# Reshaping a minibinder for an Aha1-like domain

The surface covered by this 65-residue minibinder consists of two helical stretches and neighboring loops rich in aromatic side chains. It belongs to the Activator of Hsp90 ATPase homologue 1/2-like C-terminal domain-containing protein. All structures and binding effects described here were computed, not measured.

Target sequence: MEKVFEIYIKTTPDRLWQAITDAEMRSKYNFGVRINSDFSPGSRYEQSHPATDQRLGEGQNLEVDPPRRLVQSMTALWSEDVKSEGTSRVTWEIEPVGDSCRLTVTHDNLREGANAELYGGWPMILSGLKTLLETGELLTTPGSLMYSSQAAPGGGSPSER

Starting binder: QKKFYRPESKFHQKLLEKALLKKNPDAKFDEENLGFRVDGEYVVIKSGDNEVKLPKAEAIRIFFQ

The predicted pose of the binder on its target:
């Protein structure tokens, strides 16, 4: 099974590549999850979240051609259900289009009927990535508050209604 | 003021379902009526007549467990 997501982002290929490969930037749009790797060809990577002691994902950087293409194996580790799905593949492709980029994410080698936790986050992840690169701000939604380890903003409660 | 929001992604939907089942193992899911809200340091999750309230920290641990 294969899932393909394609978006356009007003940014440069180098900025987009940095947003995909930098642990801090990744956490800003990927549910608080960091990606840790030196991104050399064949290197391993790990994914983590400050709210848990467990690794959330791991794999290998199968192809690394900055700023154009990254191919990774992916093994999700955040629950027994997702561990049982085994290893899939994620391909990031960056194509300059005028003053913008087309970003294509292909998630393949998925089992037919695979657990939607593996691929169901891509629309929100990519929306957050686009918002971050185009505005410099985080995409903030009611759901993003569930993944935040930060204290609530310091304002006192308004009067109840 | 108890506005509930729909899941924001299929990933988020699956995690909310996981948390609801962890707190109420006998829950019957109604995906069309699955909702959530954040209430300070708490998360409230509902599906049909089933409703659970849990600390955000616990919800995050369940999400990534």
């Amino acid at each position: 099974m294969e899932k393909v997501f394609e978006i356009y982002i007003k940014t440069t290929p180098d900025r987009l590549w940095q947003a995909i490969t930098d642990a801090e930037m990744r956490s800003k749009y990927n549910f608080g999850v960091r990606i840790n790797s030196d991104f050399s060809p064949g290197s391993r990577y790990e994914q983590s979240h400050p709210a848990t002691d467990q690794r959330l994902g791991e794999g290998q950087n199968l192809e690394v051609d900055p700023p154009r293409r990254l191919v990774q194996s992916m093994t999700a580790l955040w629950s027994e259900d997702v561990k049982s799905e085994g290893t899939s593949r994620v391909t990031w492709e960056i194509e300059p289009v005028g003053d913008s980029c087309r970003l294509t994410v292909t998630h393949d080698n998925l089992r037919e009927g695979a657990n939607a936790e593996l691929y169901g986050g891509w629309p929100m992840i990519l929306s957050g990535l686009k918002t971050l690169l185009e505005t410099g701000e985080l995409l903030t939604t009611p759901g993003s508050l569930m993944y935040s380890s930060q204290a609530a903003p310091g304002g006192g409660s308004p009067s109840e209604r | 003021q108890k506005k509930f929001y729909r899941p924001e992604s299929k990933f988020h939907q699956k995690l909310l379902e996981k948390a609801l089942l962890k707190k109420n193992p006998d829950a019957k899911f109604d995906e069309e009526n699955l909702g959530f809200r954040v209430d300070g340091e708490y998360v409230v999750i509902k599906s049909g007549d089933n409703e659970v309230k849990l600390p955000k920290a616990e919800a995050i641990r369940i999400f990534f467990q």

At the start, the binder's first helix lay against target Ala116, Glu117, Gly120 and Gly121, while both its helices and two strands met the target helix spanning Pro142 to Tyr147. Each design was made from, and compared with, the best so far, called the incumbent. Changes always refer to the binder.

## 1. F36I and K56I

Binder Phe36, on the first strand, rested against target Pro142, Gly143 and Met146, while the second helix's Lys56 hydrogen-bonded to the target's Leu145 backbone. Predicted binding was greatly reduced, and no reliable bound arrangement emerged. Isoleucine offers neither a broad ring nor a side-chain hydrogen bond, so either change could have been responsible.

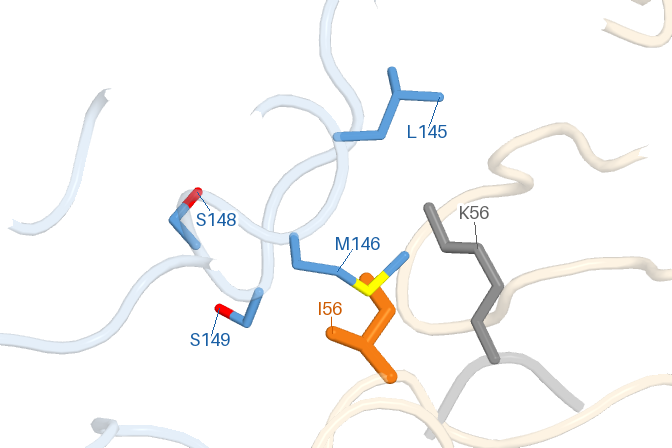
K56I is shown near target Leu145 and Met146, with the old side chain gray, the new one orange and target residues blue. Only one of the repeated predictions is pictured each time, with dashes for its possible hydrogen bonds; only those that persist from model to model count as bonds in the text.

## 2. Y5E and E41R

In the binder's loops, Tyr5 touched target Pro142 and Glu41 had no stable partner. The calculation disfavored the pair. Glu5 still reached the proline, and Arg41 grazed target Ala151. Aromatic rings pack well on proline, so a carboxylate may have been a poorer match.

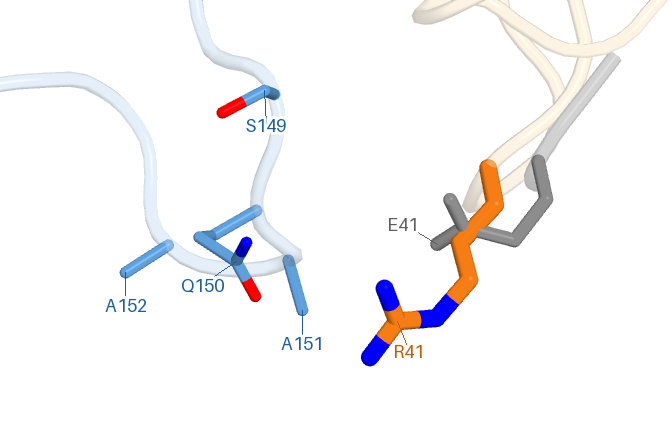
E41R is shown beside target Ser149 through Ala152.

## 3. E8A and F36I

Binder Glu8, in a loop, touched target Met124 and hydrogen-bonded to target Thr141 and the Gly143 backbone, beside the patch under binder Phe36. These changes were computed to be strongly unfavorable. The binder could not be placed reliably, perhaps because polar and nonpolar contacts at one site were disturbed together.

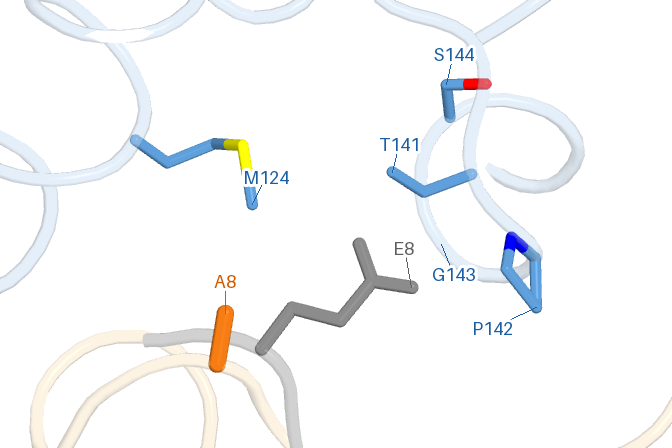
E8A is overlaid on the earlier pose near target Thr141 and Gly143.

## 4. A59Y and I60T

On the binder's second helix, Ala59 made no lasting target contact and Ile60 leaned on target Tyr147. The modelled interface improved, making this design the incumbent. Tyr59 reached target Met146 and Tyr147, while Thr60 touched target Ala51 and Tyr147 and hydrogen-bonded to the target's Ser148 backbone. Either the added packing or the new bond could have helped.

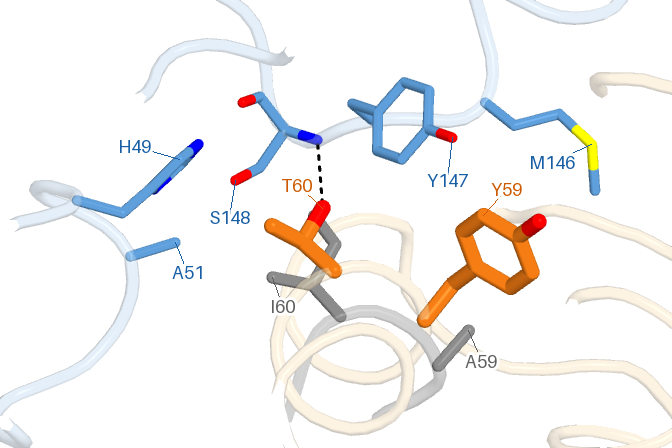
A59Y and I60T are shown with target Ala51, Met146, Tyr147 and Ser148.

## 5. E8W and L16P

Binder Glu8 held its hydrogen bonds, and Leu16, in the first helix, contacted target Met146. The pair was predicted to diminish binding sharply, leaving no dependable pose. Tryptophan cannot accept hydrogen bonds as glutamate does, and proline may have disrupted the helix.

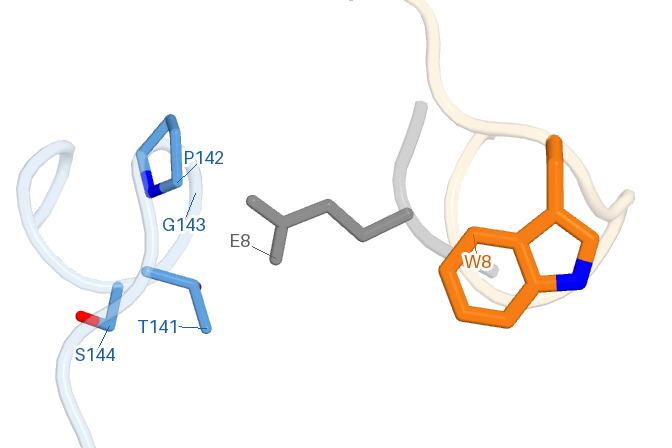
E8W is overlaid on the earlier pose beside target Thr141 through Ser144.

## 6. Y59L and F64S

Binder Tyr59 covered target Met146 and Tyr147. Near the binder's end, Phe64 lay among target Val33, His49 and Leu56, with a backbone hydrogen bond to target Gln54. The modelled interface deteriorated badly. Leu59 only brushed Met146, and Ser64 kept just target Leu56, suggesting that too much nonpolar packing had been lost.

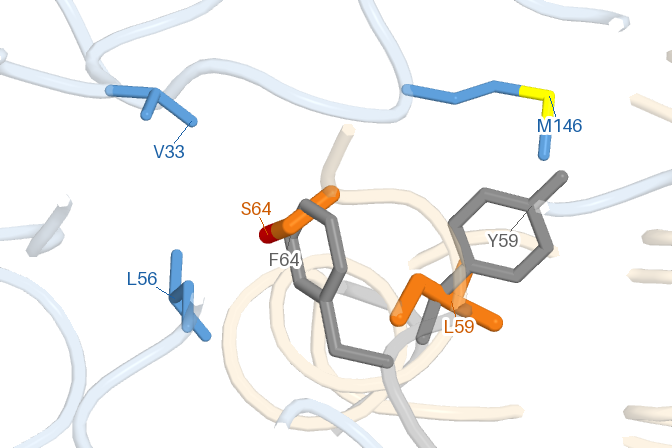
Y59L and F64S are shown near target Val33, Leu56 and Met146, with the old binder overlaid on the new pose.

## 7. F36V, V38I, K56I and F63S

Binder Phe36, Val38 and Lys56 all bordered target Met146, and binder Phe63 touched target Phe31 and Tyr147. The calculation strongly disfavored this design. With no trustworthy complex to inspect, the loss could not be traced, although disturbed packing around the methionine is plausible.

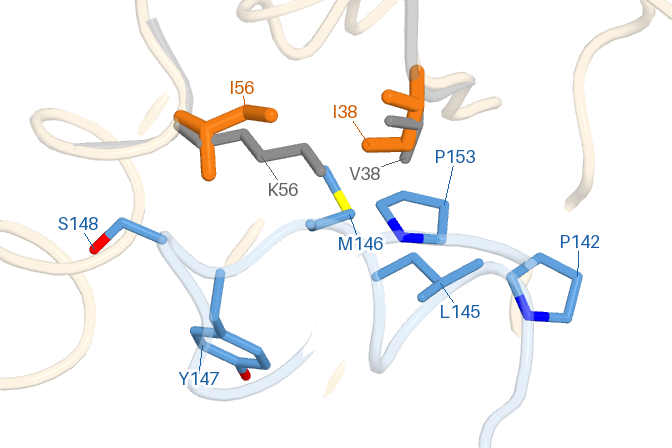
K56I and V38I are overlaid on the earlier pose near target Leu145 and Met146.

## 8. K23L and F63H

Binder Lys23, on the first helix, had no regular target partner, whereas Phe63 met the rings of target Phe31 and Tyr147. Predicted binding was improved, and both changes were carried forward. His63 kept those contacts and added a hydrogen bond to Tyr147. That bond is a plausible explanation, though Leu23, still off the interface, may have contributed indirectly.

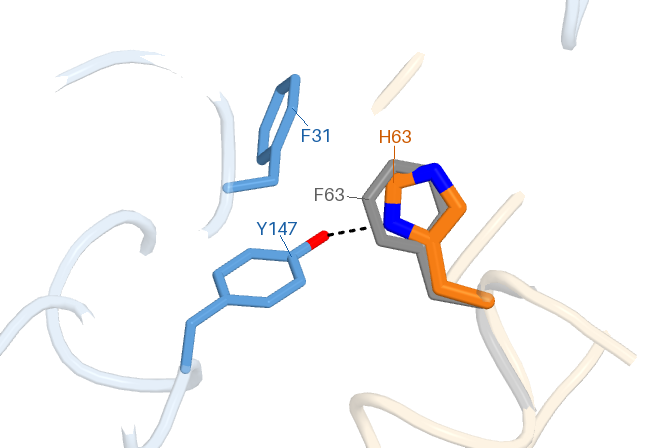
F63H is shown with target Phe31 and Tyr147.

## 9. Y59V and R61K

Binder Tyr59 lay on target Met146 and Tyr147, while Arg61 touched target Ala51 and hydrogen-bonded to its backbone. Predicted binding was essentially unchanged, so the incumbent stayed. Val59 retained both partners and Lys61 scarcely reached Ala51, suggesting that neither the ring nor the arginine's bond was essential.

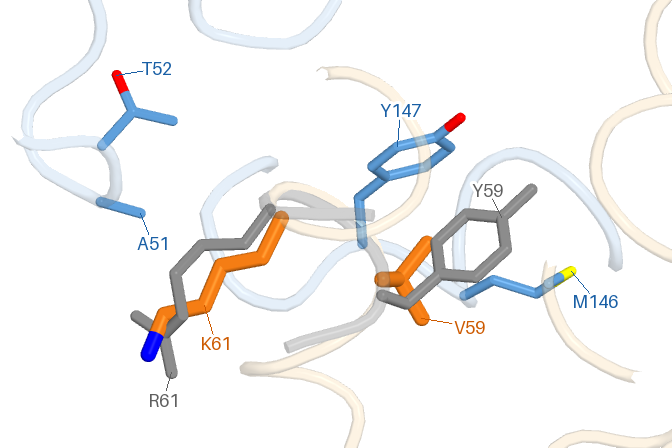
Y59V and R61K are shown near target Ala51, Met146 and Tyr147.

## 10. E8Q and K56I

Binder Glu8 bonded to target Thr141 and Gly143, while Lys56 bonded to target Leu145 and lay along target Met146 to Ser148. The combination was computed to be highly unfavorable. Gln8 preserved its hydrogen bonds, but Ile56 kept only the Met146 contact. This points toward the lysine, although losing the glutamate's charge may also have mattered.

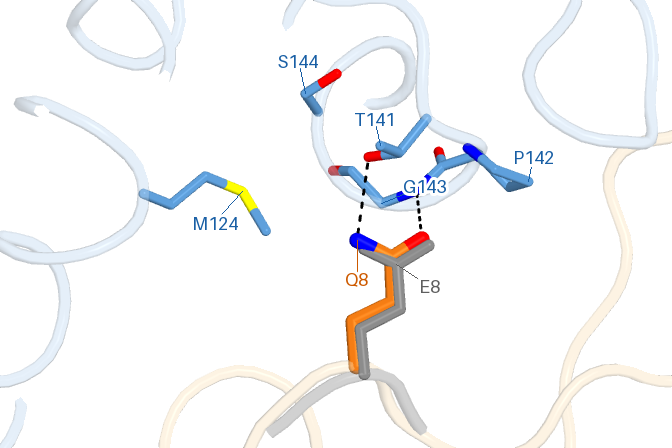
E8Q is shown beside target Thr141 and Gly143.

## 11. F11L and R61M

Binder Phe11, on the first helix, covered target Phe31, Gly120 and Gly121, and Arg61 bonded to target Ala51. The calculation showed no clear preference, and the incumbent remained. Leu11 met target Glu117 and Gly120, while Met61 still touched Ala51. Both nonpolar replacements apparently supplied enough packing.

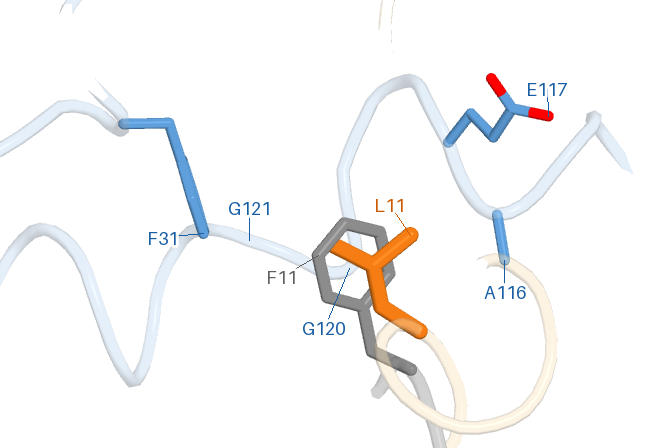
F11L is shown with target Phe31, Glu117, Gly120 and Gly121.

## 12. Y5F and E8I

Binder Tyr5 rested on target Pro142, between Glu8's hydrogen-bond partners. Predicted binding fell steeply. Phe5 kept the proline contact, whereas Ile8 touched target Met124 and lost the bonds. Their loss is the likelier cause, since glutamate suits the exposed backbone amides at the start of a helix.

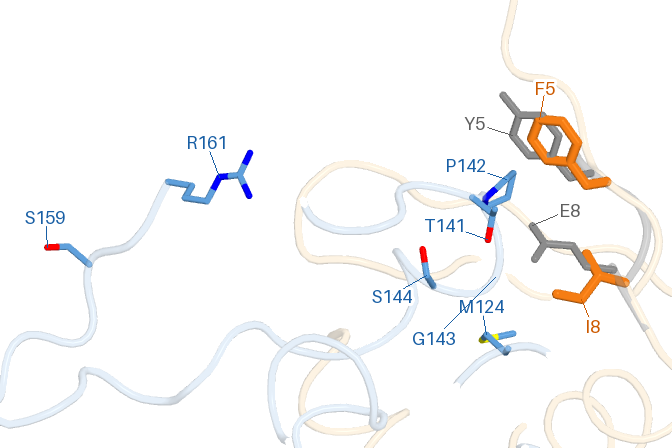
E8I and Y5F are shown near target Met124, Thr141 and Pro142.

## 13. Y5I, F11R, F36V and T60Q

Binder Tyr5 and Phe36 shared target Pro142, Phe11 covered the target's glycine patch, and Thr60 touched target His49, Ala51 and Tyr147. The modelled interface deteriorated severely, and the binder shifted. Ile5 retained Pro142 and Gln60 hydrogen-bonded to His49 and the Tyr147 backbone, but Arg11 kept only target Gly120 and Val36 only target Met146. Binder Lys56 also lost its hydrogen bond. The new polar contacts apparently could not compensate.

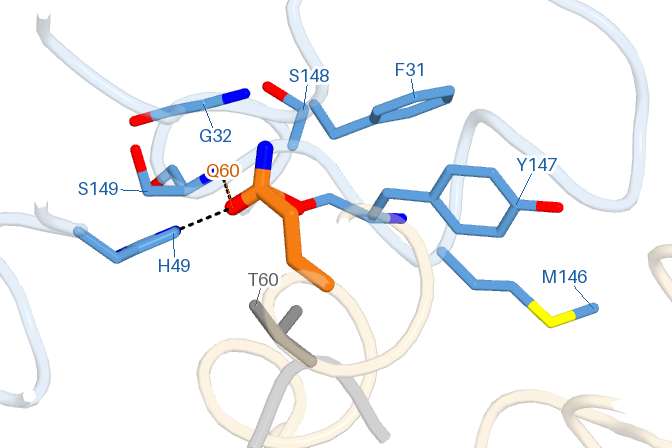
T60Q is shown near target His49 and Tyr147.

## 14. K18I and F36V

Binder Lys18 formed a salt bridge with target Glu117, and Phe36 spanned target Pro142, Gly143 and Met146. These changes were predicted to diminish binding greatly, and no convincing pose was found. Isoleucine cannot form the bridge and valine covers less surface, so both may have contributed.

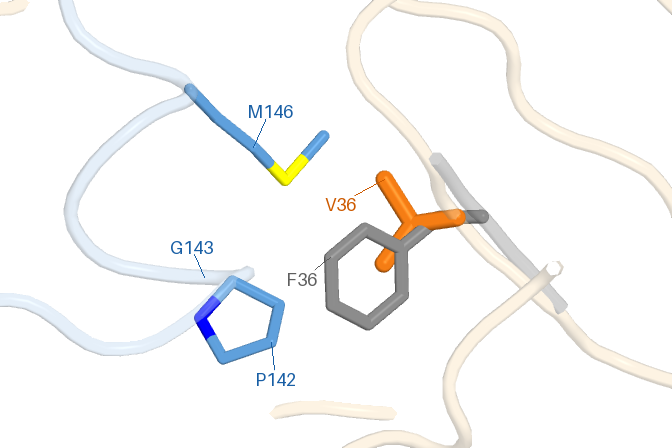
F36V is overlaid on the earlier pose with target Pro142, Gly143 and Met146.

## 15. F4W, L20F, A57E and T60I

Binder Phe4 and Leu20 lacked consistent target contacts, Ala57 skimmed target Ala51 and Ser148, and Thr60 met target His49, Ala51 and Tyr147. The calculation favored this design, which became the incumbent. Glu57 settled against Ala51 and the restored Ile60 against His49 and Tyr147, while Trp4 and Phe20 stayed off the interface. Better packing is possible, but the contacts do not clearly explain the gain.

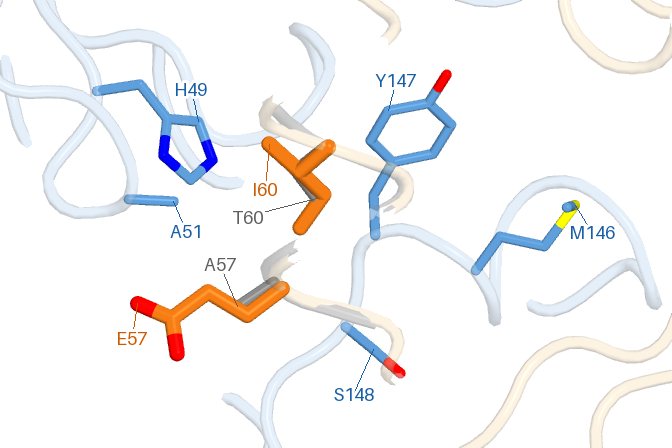
T60I and A57E are shown with target His49, Ala51 and Tyr147.

## 16. K56I and H63L

Binder Lys56 and His63 hydrogen-bonded to the target's Leu145 backbone and Tyr147, respectively. Predicted binding was reduced by a wide margin. Ile56 still touched target Met146, but Leu63 made only glancing contact with target Trp78 and Tyr147. The loss of both bonds, along with ring packing, probably loosened the second helix's hold.

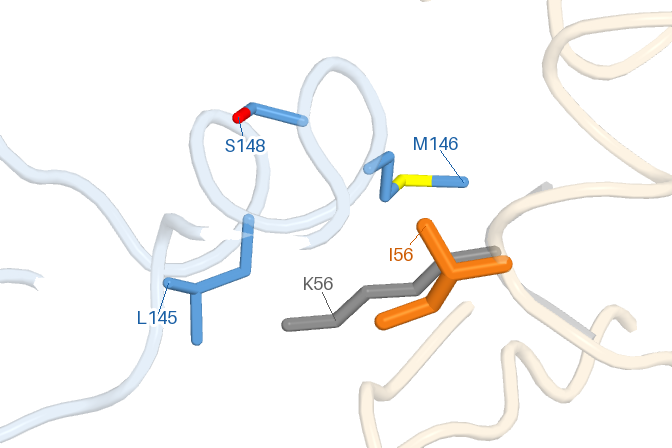
K56I is shown beside target Leu145, Met146 and Ser148.

## 17. E8Y and E41L

Binder Glu8 bonded to target Thr141 and Gly143, while Glu41 lightly touched target Gln150. The pair was computed to be unfavorable. Tyr8 lay against target Met124 and Gly143, Leu41 met target Ala151, and binder Gly40 gained a backbone hydrogen bond with target Ala152. These additions may have only partly offset the missing glutamate bonds.

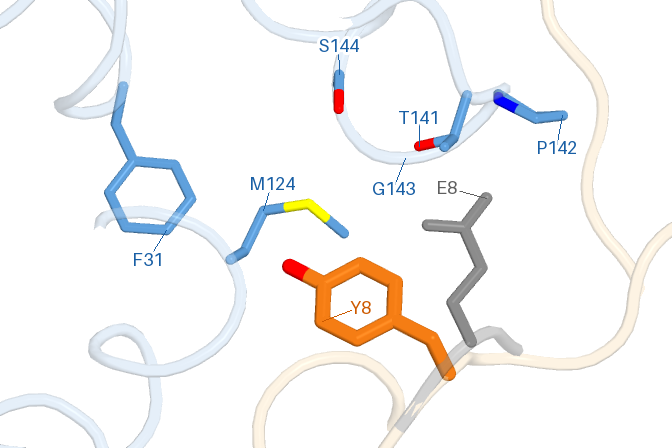
E8Y is shown near target Met124, Thr141 and Gly143.

## The final binder and what the target wants

Design 15 was the best overall, with a confidently modelled interface and predicted binding far better than at the start. It carried F4W, L20F, K23L, A57E, A59Y and F63H.

Final binder: QKKWYRPESKFHQKLLEKAFLKLNPDAKFDEENLGFRVDGEYVVIKSGDNEVKLPKEEYIRIHFQ

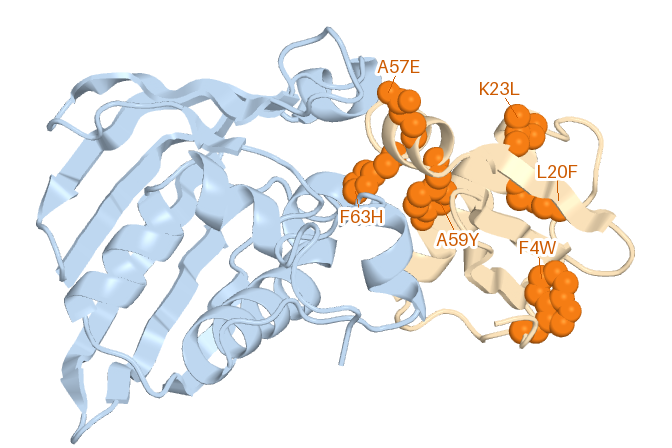
The final complex is shown with the target pale blue, the binder pale orange and side chains that differ from the start as orange spheres.

The predictions favor a binder that surrounds target Met146 with hydrophobic side chains, here Leu16, Phe36, Val38, Val43 and Tyr59. Around that core they favor well-placed polar groups: Glu8 for target Thr141 and Gly143, Lys56 for the target's Leu145 backbone, and His63 for target Tyr147. At the edges, the preferred design kept Tyr5 on target Pro142, Lys18 paired with target Glu117, and Phe64 against target Val33, Leu56 and Trp78.

The calculation tolerated leucine at binder position 11, valine at 59, and lysine or methionine at 61, and favored designs held either threonine or isoleucine at 60. It disfavored every design that replaced Glu8, shrank Phe36 or put isoleucine at 56, as well as those with proline at 16 or serine at 64. Those are the changes to avoid, although none was tested alone and their individual effects remain inferences.